Researcher: This site mixes nonpolar side chains with charges of both signs, and covering it means displacing water from both. The target is an OmpR/PhoB-type domain-containing protein from Actinomycetota, and the design is an 88-residue minibinder.

The target sequence is: MDVSPIASTAPLGTQELALLRALIGCSGRVVSRRELARLAGMTTLHERRCDSLLVSIRKTLGPDSIRTVRGRGWMLNVENLEQATVLAAA

The starting binder is: PSAAELKELRNQQKAFLELLNVFLELLADIKKFGDKKLAEEADNVADKYTKKYIKLIKKEESLEGLFNDFLAAVDSIKDKLEAVEAAQ

Modeller: Every structure and change in binding here is a prediction, not a measurement. Each candidate mutates the current lead, initially the starting binder, and its mutations carry forward only if it beats that lead.

Researcher: Does E to Q at position 25 favour binding or disfavour it?

Modeller: It is predicted to disfavour it. Binder E25, on the first helix, forms a salt bridge with target R21. Glutamine is similar in size but neutral, and the candidate has no reliable placement on the target. The charge probably matters.

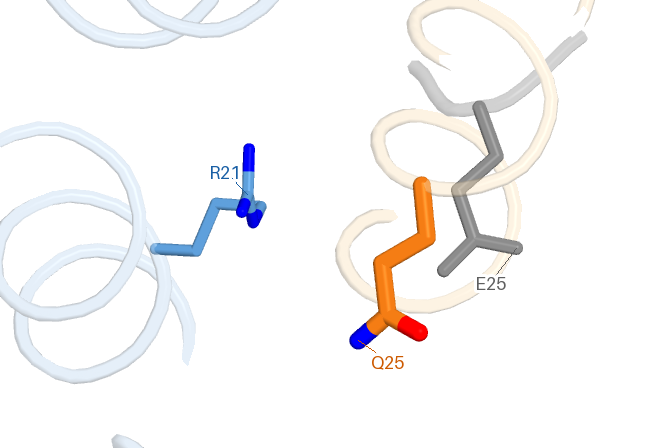
E to Q at position 25, with the old side chain in gray, the new one in orange and target R21 in blue. Here and below, any dashes link polar atoms that lie close in one sampled model; the text follows the consensus of the predictions, so the two can differ.

Researcher: Are L to Y at position 24 and Y to F at position 53 likely to hurt the interaction?

Modeller: Yes, they are expected to hurt it. Binder L24 rests against target T85, and binder Y53, on the second helix, against target L81. One mutation adds bulk and the other removes a hydroxyl, but the new contacts are uncertain and neither can be singled out.

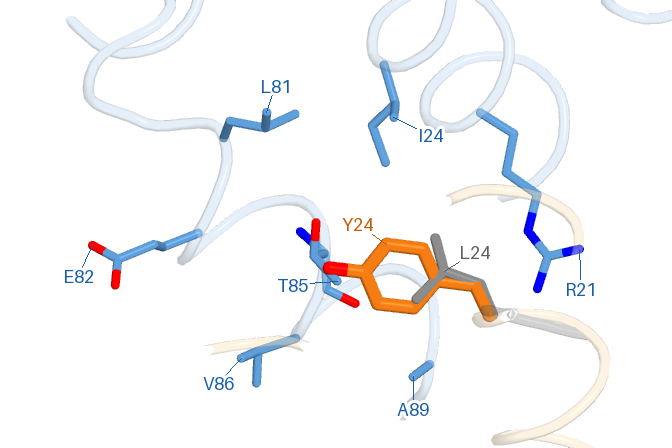
L to Y at position 24, overlaid on the earlier pose near target I24, T85 and A89.

Researcher: Would a candidate with T to N at position 50 and K to Y at position 51 beat the current lead?

Modeller: Probably not; its predicted binding falls far short. Binder T50 touches target L81 and E82, while binder K51 lies against that glutamate and forms a salt bridge with it. No convincing complex emerges afterwards. Tyrosine cannot supply the positive charge, though the more polar asparagine may also contribute.

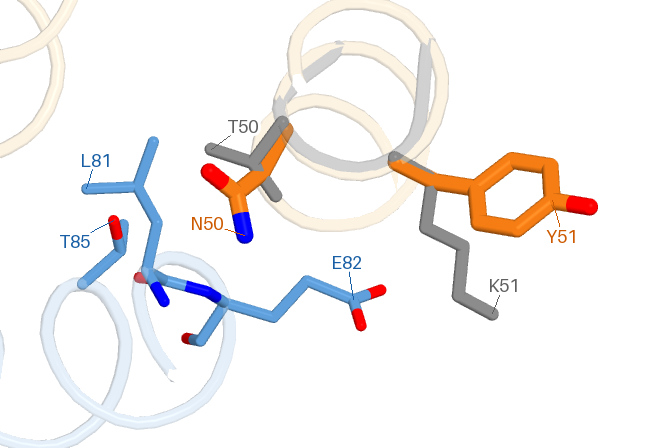
T to N at position 50 and K to Y at position 51, overlaid on the earlier pose near target L81, E82 and T85.

Researcher: Is complex formation favoured or disfavoured by L to F at position 24 alone?

Modeller: Strongly disfavoured, in the prediction. Leucine meets target T85, whereas with phenylalanine the binder's position becomes uncertain. Both are hydrophobic, so I infer a problem of shape: a broad, rigid ring may not fit against this target helix.

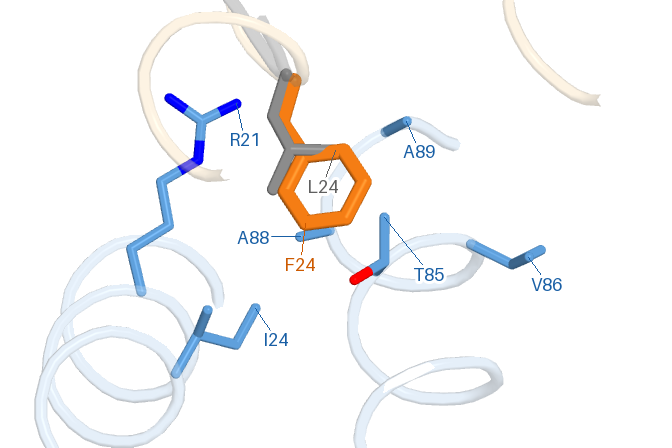
L to F at position 24, overlaid on the earlier pose near target T85, A88 and A89.

Researcher: What does K to M at position 52 do to affinity?

Modeller: It sharply reduces predicted affinity. Binder K52, on the second helix, has no consistent contact with the target, yet the methionine candidate yields no dependable complex. The contacts do not explain this result.

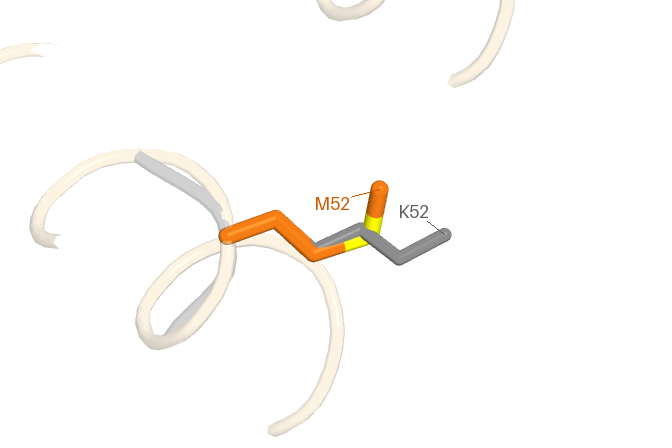
K to M at position 52, overlaid on the earlier pose, with no target residue close enough to draw.

Researcher: Should L to V at position 24 be considered a gain-of-binding mutation?

Modeller: No, it is predicted to lose a great deal of binding, and the bound arrangement is unresolved. Valine may be too short to reproduce leucine's contact with target T85, and it is less suited to helices. With phenylalanine also faring badly, hydrophobicity alone seems insufficient here.

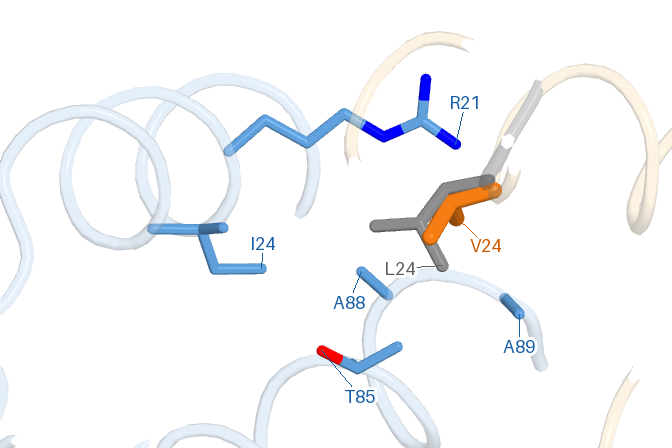
L to V at position 24, overlaid on the earlier pose near target T85, A88 and A89.

Researcher: Do F to A at position 33 and D to V at position 47 favour binding or disfavour it?

Modeller: They strongly favour predicted binding, and this candidate becomes the current lead. Binder D47, on the second helix, puts a negative charge near target E82; valine packs against that glutamate instead. Binder L20 also gains contact with target I24, and binder L24 with target A88. Relief of repulsion is a plausible reason. Position 33 has no consistent target contact before or after, but an indirect contribution remains possible.

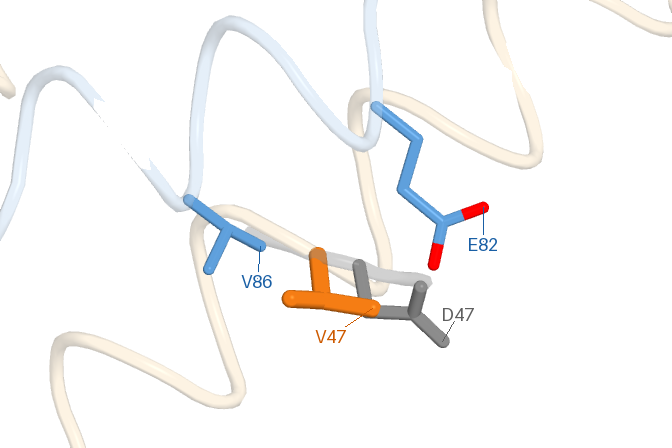
D to V at position 47, beside target E82 and V86.

Researcher: On that lead, are E to Q at position 25 and K to R at position 58 likely to hurt the interaction?

Modeller: Yes, the modelled interaction suffers badly, leaving no trustworthy arrangement. Binder K58 only grazes target E79, and arginine preserves its charge. Glutamine again removes the charge that pairs with target R21, making it the likelier cause given its earlier result alone, although arginine may add to the loss.

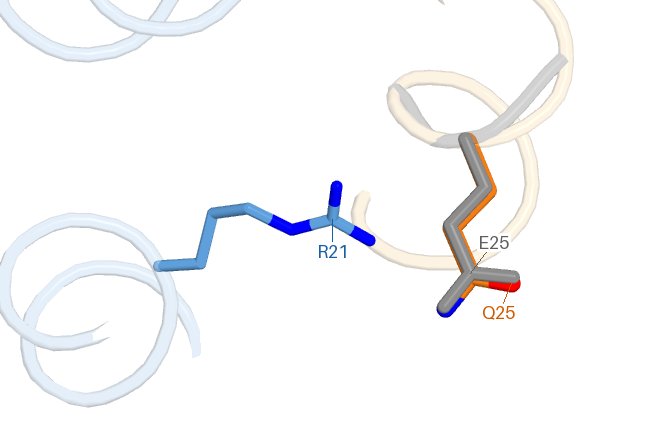
E to Q at position 25, overlaid on the earlier pose beside target R21.

Researcher: If built, would a candidate with L to S at position 20 and T to H at position 50 beat the current lead?

Modeller: Probably not; it falls far behind in predicted binding. Binder L20 sits against target I24, and binder T50 against target L81 and E82. Their replacements cannot be placed with confidence. Serine may give up nonpolar packing, and histidine may crowd its neighbours, but their effects cannot be separated.

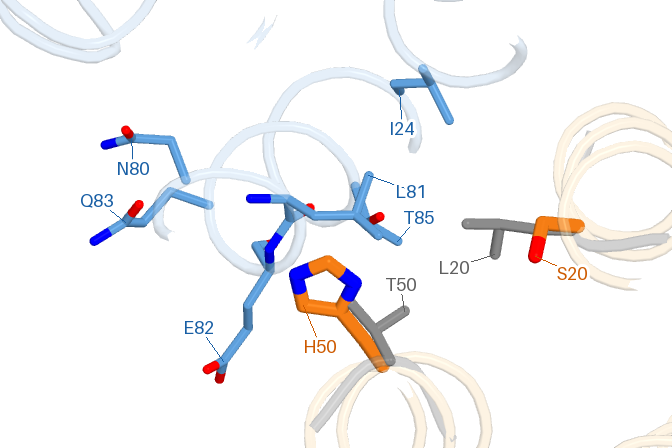
L to S at position 20 and T to H at position 50, overlaid on the earlier pose near target I24, L81 and E82.

Researcher: Is complex formation favoured or disfavoured by L to Q at position 17 with K to Y at position 58?

Modeller: Heavily disfavoured, according to the prediction, with no clear binding geometry. In the current lead, binder L17 covers target G25, and binder K58 brushes target E79. Glycine leaves a surface that leucine can approach closely, and a polar amide may suit it poorly. Losing the positive charge near the glutamate could also matter.

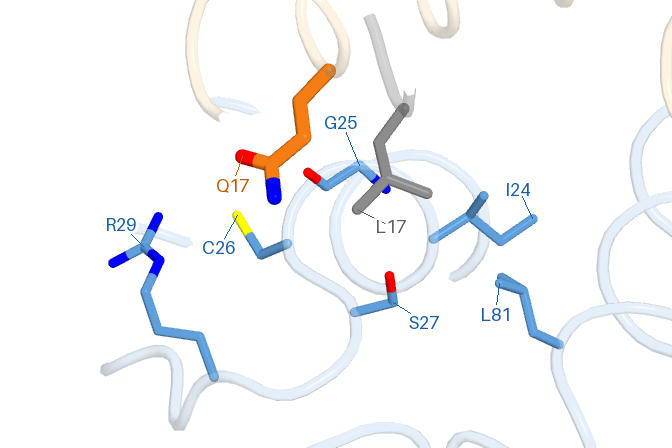
L to Q at position 17, near target G25, S27 and L81.

Researcher: What does I to V at position 57 do to affinity?

Modeller: It raises predicted affinity, so valine joins the current lead. Both residues contact target V78 from the second helix. With valine, binder L20 also reaches target L81, and binder K58 settles against target E79. Trimming one carbon may let the surrounding surfaces fit more closely.

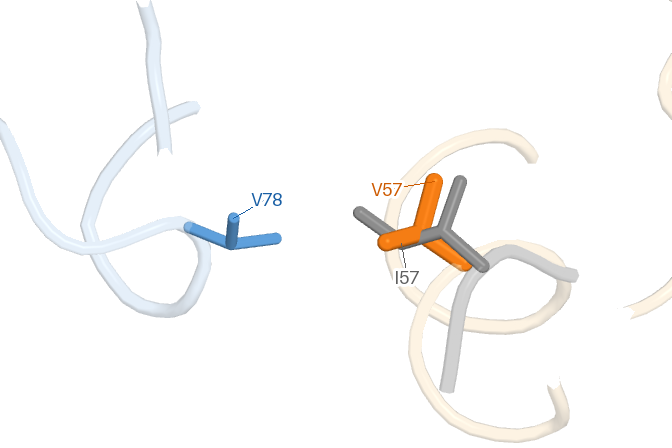
I to V at position 57, beside target V78.

Researcher: Should N to W at position 21 with V to I at position 47 count as a gain of binding?

Modeller: No, the computed loss is large. Binder N21, on the first helix, touches target R21 and hydrogen-bonds to its backbone; tryptophan instead reaches target L39. Isoleucine keeps the contact with target E82 and adds target V86. Binder L24 and L27 gain packing too, but binder L17 loses target L81. The added contacts apparently do not make up for what is lost, perhaps especially the hydrogen bond, though neither mutation is isolated.

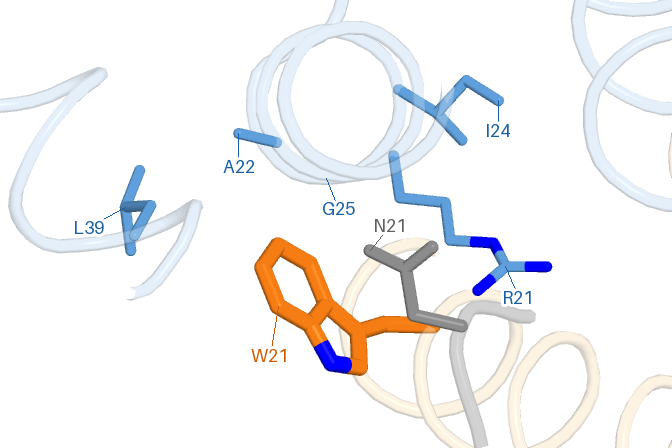
N to W at position 21, near target R21, G25 and L39.

Researcher: Do E to D at position 25 and L to I at position 27 favour binding or disfavour it?

Modeller: They favour it in the prediction, and both enter the current lead. Aspartate retains the salt bridge with target R21, while isoleucine packs against target A89, which leucine scarcely reaches. Target R21 also gains further hydrogen bonding from binder N21 and packing from binder L24, although binder T50 loses target E82. The shorter acid may draw the arginine into a better position, but the credit belongs to the pair.

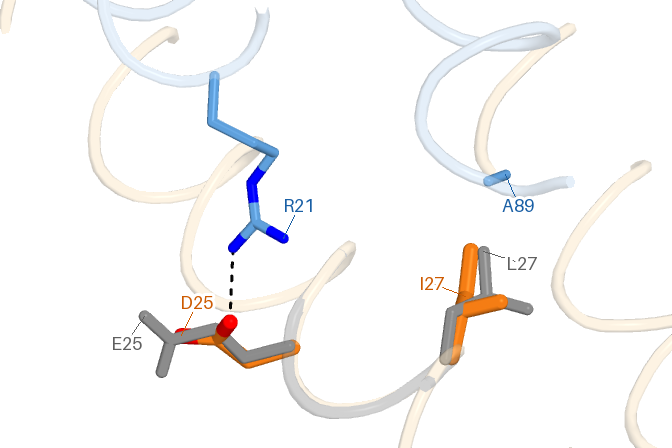
E to D at position 25 and L to I at position 27, with target R21 and A89.

Researcher: Is T to V at position 50 likely to hurt the interaction?

Modeller: No, predicted binding stays about the same, so the current lead keeps threonine. Both similarly shaped residues touch target L81 and T85. Valine adds target E82, while binder L20 loses target L81. Threonine's hydroxyl therefore seems dispensable.

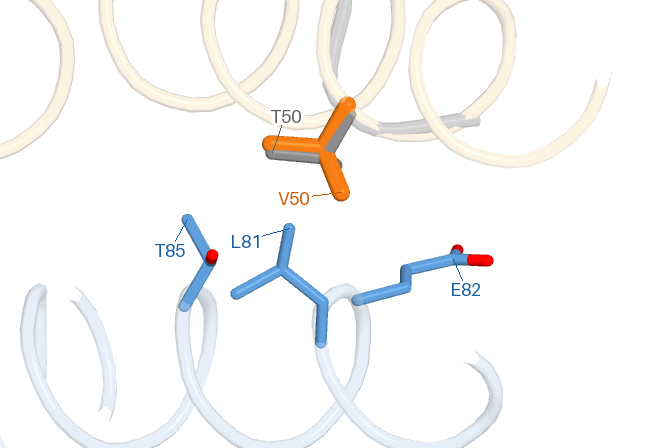
T to V at position 50, among target L81, E82 and T85.

Researcher: Would a candidate with Y to L at position 53 beat the current lead?

Modeller: Probably not; it is expected to bind less well. Tyrosine lies against target L81, whereas leucine only skims it. Binder L20 loses that same partner, and binder T50 trades target T85 for E82. Binder Q13 gains a hydrogen bond to the backbone of target S27, which seemingly cannot offset the poorer coverage of target L81.

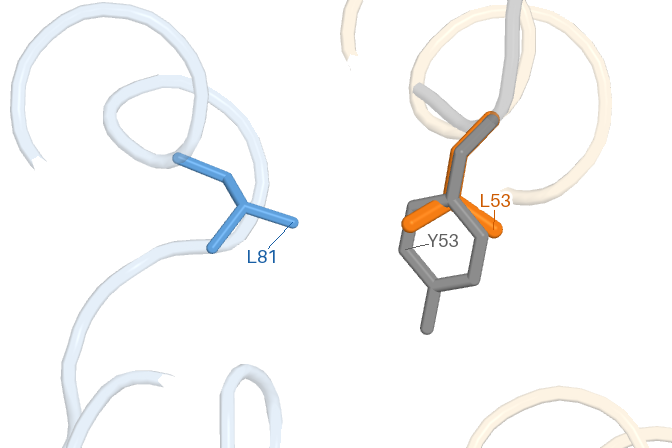
Y to L at position 53, beside target L81.

Researcher: Is complex formation favoured or disfavoured by K to N at position 14 with K to R at position 51?

Modeller: Neither; it is predicted to be essentially unaffected, and the current lead stands. Binder position 14 makes only glancing contact with target R29 either way. At position 51, arginine preserves lysine's packing and salt bridge with target E82, suggesting that either positive side chain can serve. Binder T50 again shifts from target T85 to E82.

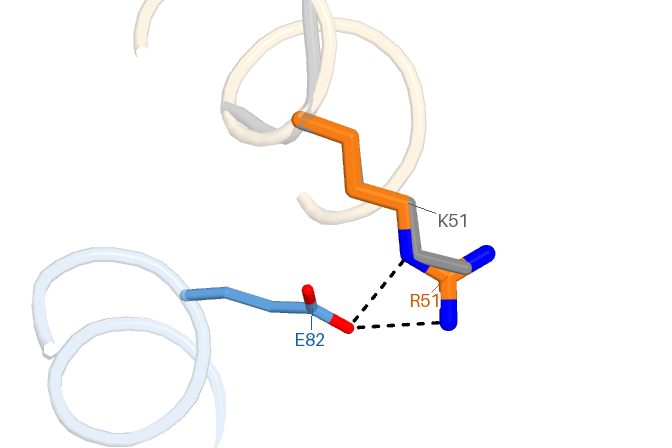
K to R at position 51, beside target E82.

Researcher: What do L to A at position 17 and L to N at position 24 do to affinity?

Modeller: They greatly reduce computed affinity. In the current lead, binder L17 covers target G25, S27 and L81, while binder L24 meets target R21, A88 and A89. The candidate has no well-defined bound position. Shortening one leucine and making the other polar probably strips away much of the first helix's hydrophobic packing.

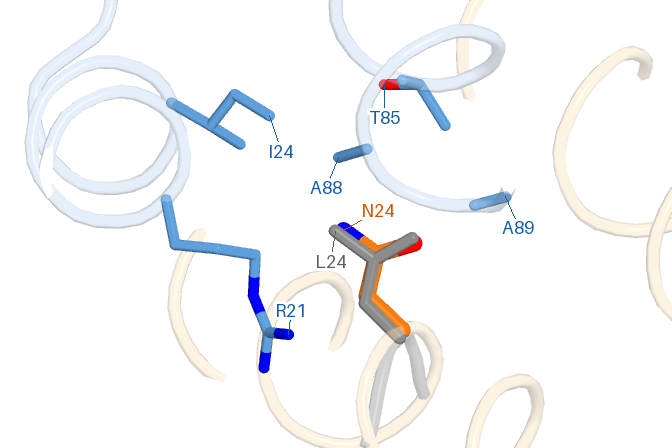
L to N at position 24, overlaid on the earlier pose near target R21, A88 and A89.

Researcher: Should N to Q at position 21 with I to V at position 27 be considered a gain of binding?

Modeller: No, predicted binding drops steeply. Glutamine touches target R21 and G25 but lacks asparagine's hydrogen bonds to that arginine, perhaps because its amide sits farther out. Valine no longer holds isoleucine's contact with target A89. Binder T50 regains target E82, but either loss could outweigh that.

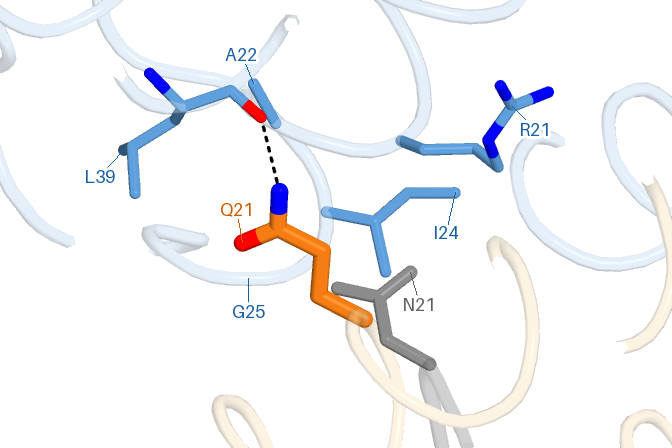
N to Q at position 21, near target R21, I24 and G25.

Researcher: Which design is best overall?

Modeller: The current lead, with predicted binding far better than the start's. It carries E to D at position 25, L to I at position 27, F to A at position 33, D to V at position 47 and I to V at position 57.

Its sequence is: PSAAELKELRNQQKAFLELLNVFLDLIADIKKAGDKKLAEEADNVAVKYTKKYIKLVKKEESLEGLFNDFLAAVDSIKDKLEAVEAAQ

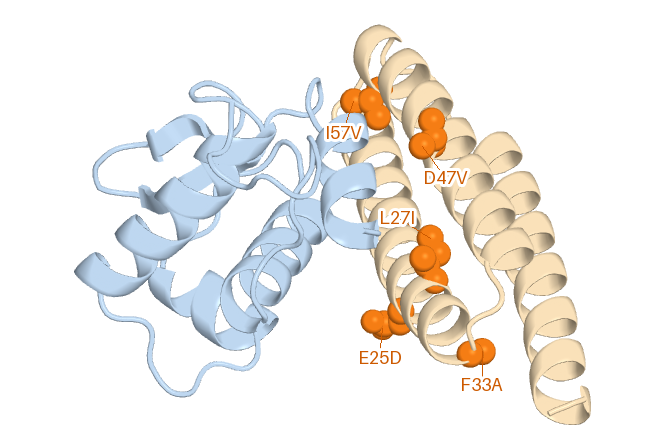
The whole final complex, with the target in pale blue, the binder in pale orange and side chains that differ from the start as orange spheres.

Researcher: What does this target want from a binder?

Modeller: The predictions favour closely fitted nonpolar packing with matching charges around it. On the binder's first helix, that means leucines at 17, 20 and 24, covering the surface around target I24, G25, L81 and A88, and isoleucine at 27 against target A89. Target R21 is best served by hydrogen bonds from asparagine at 21 and an acid at 25.

On the second helix, they favour uncharged valine at 47 and lysine or arginine at 51 beside target E82. Compact threonine or valine at 50 and tyrosine at 53 cover target L81, while valine at 57 meets target V78. Binder I54 spans both of those target residues, though no candidate varies it.

Single mutations argue against neutralising binder position 25, putting phenylalanine or valine at 24, using leucine at 53 or, for unclear reasons, methionine at 52. Paired mutations suggest, less firmly, avoiding an acid at 47, larger residues at 21, and small or polar replacements for the leucines at 17 and 20.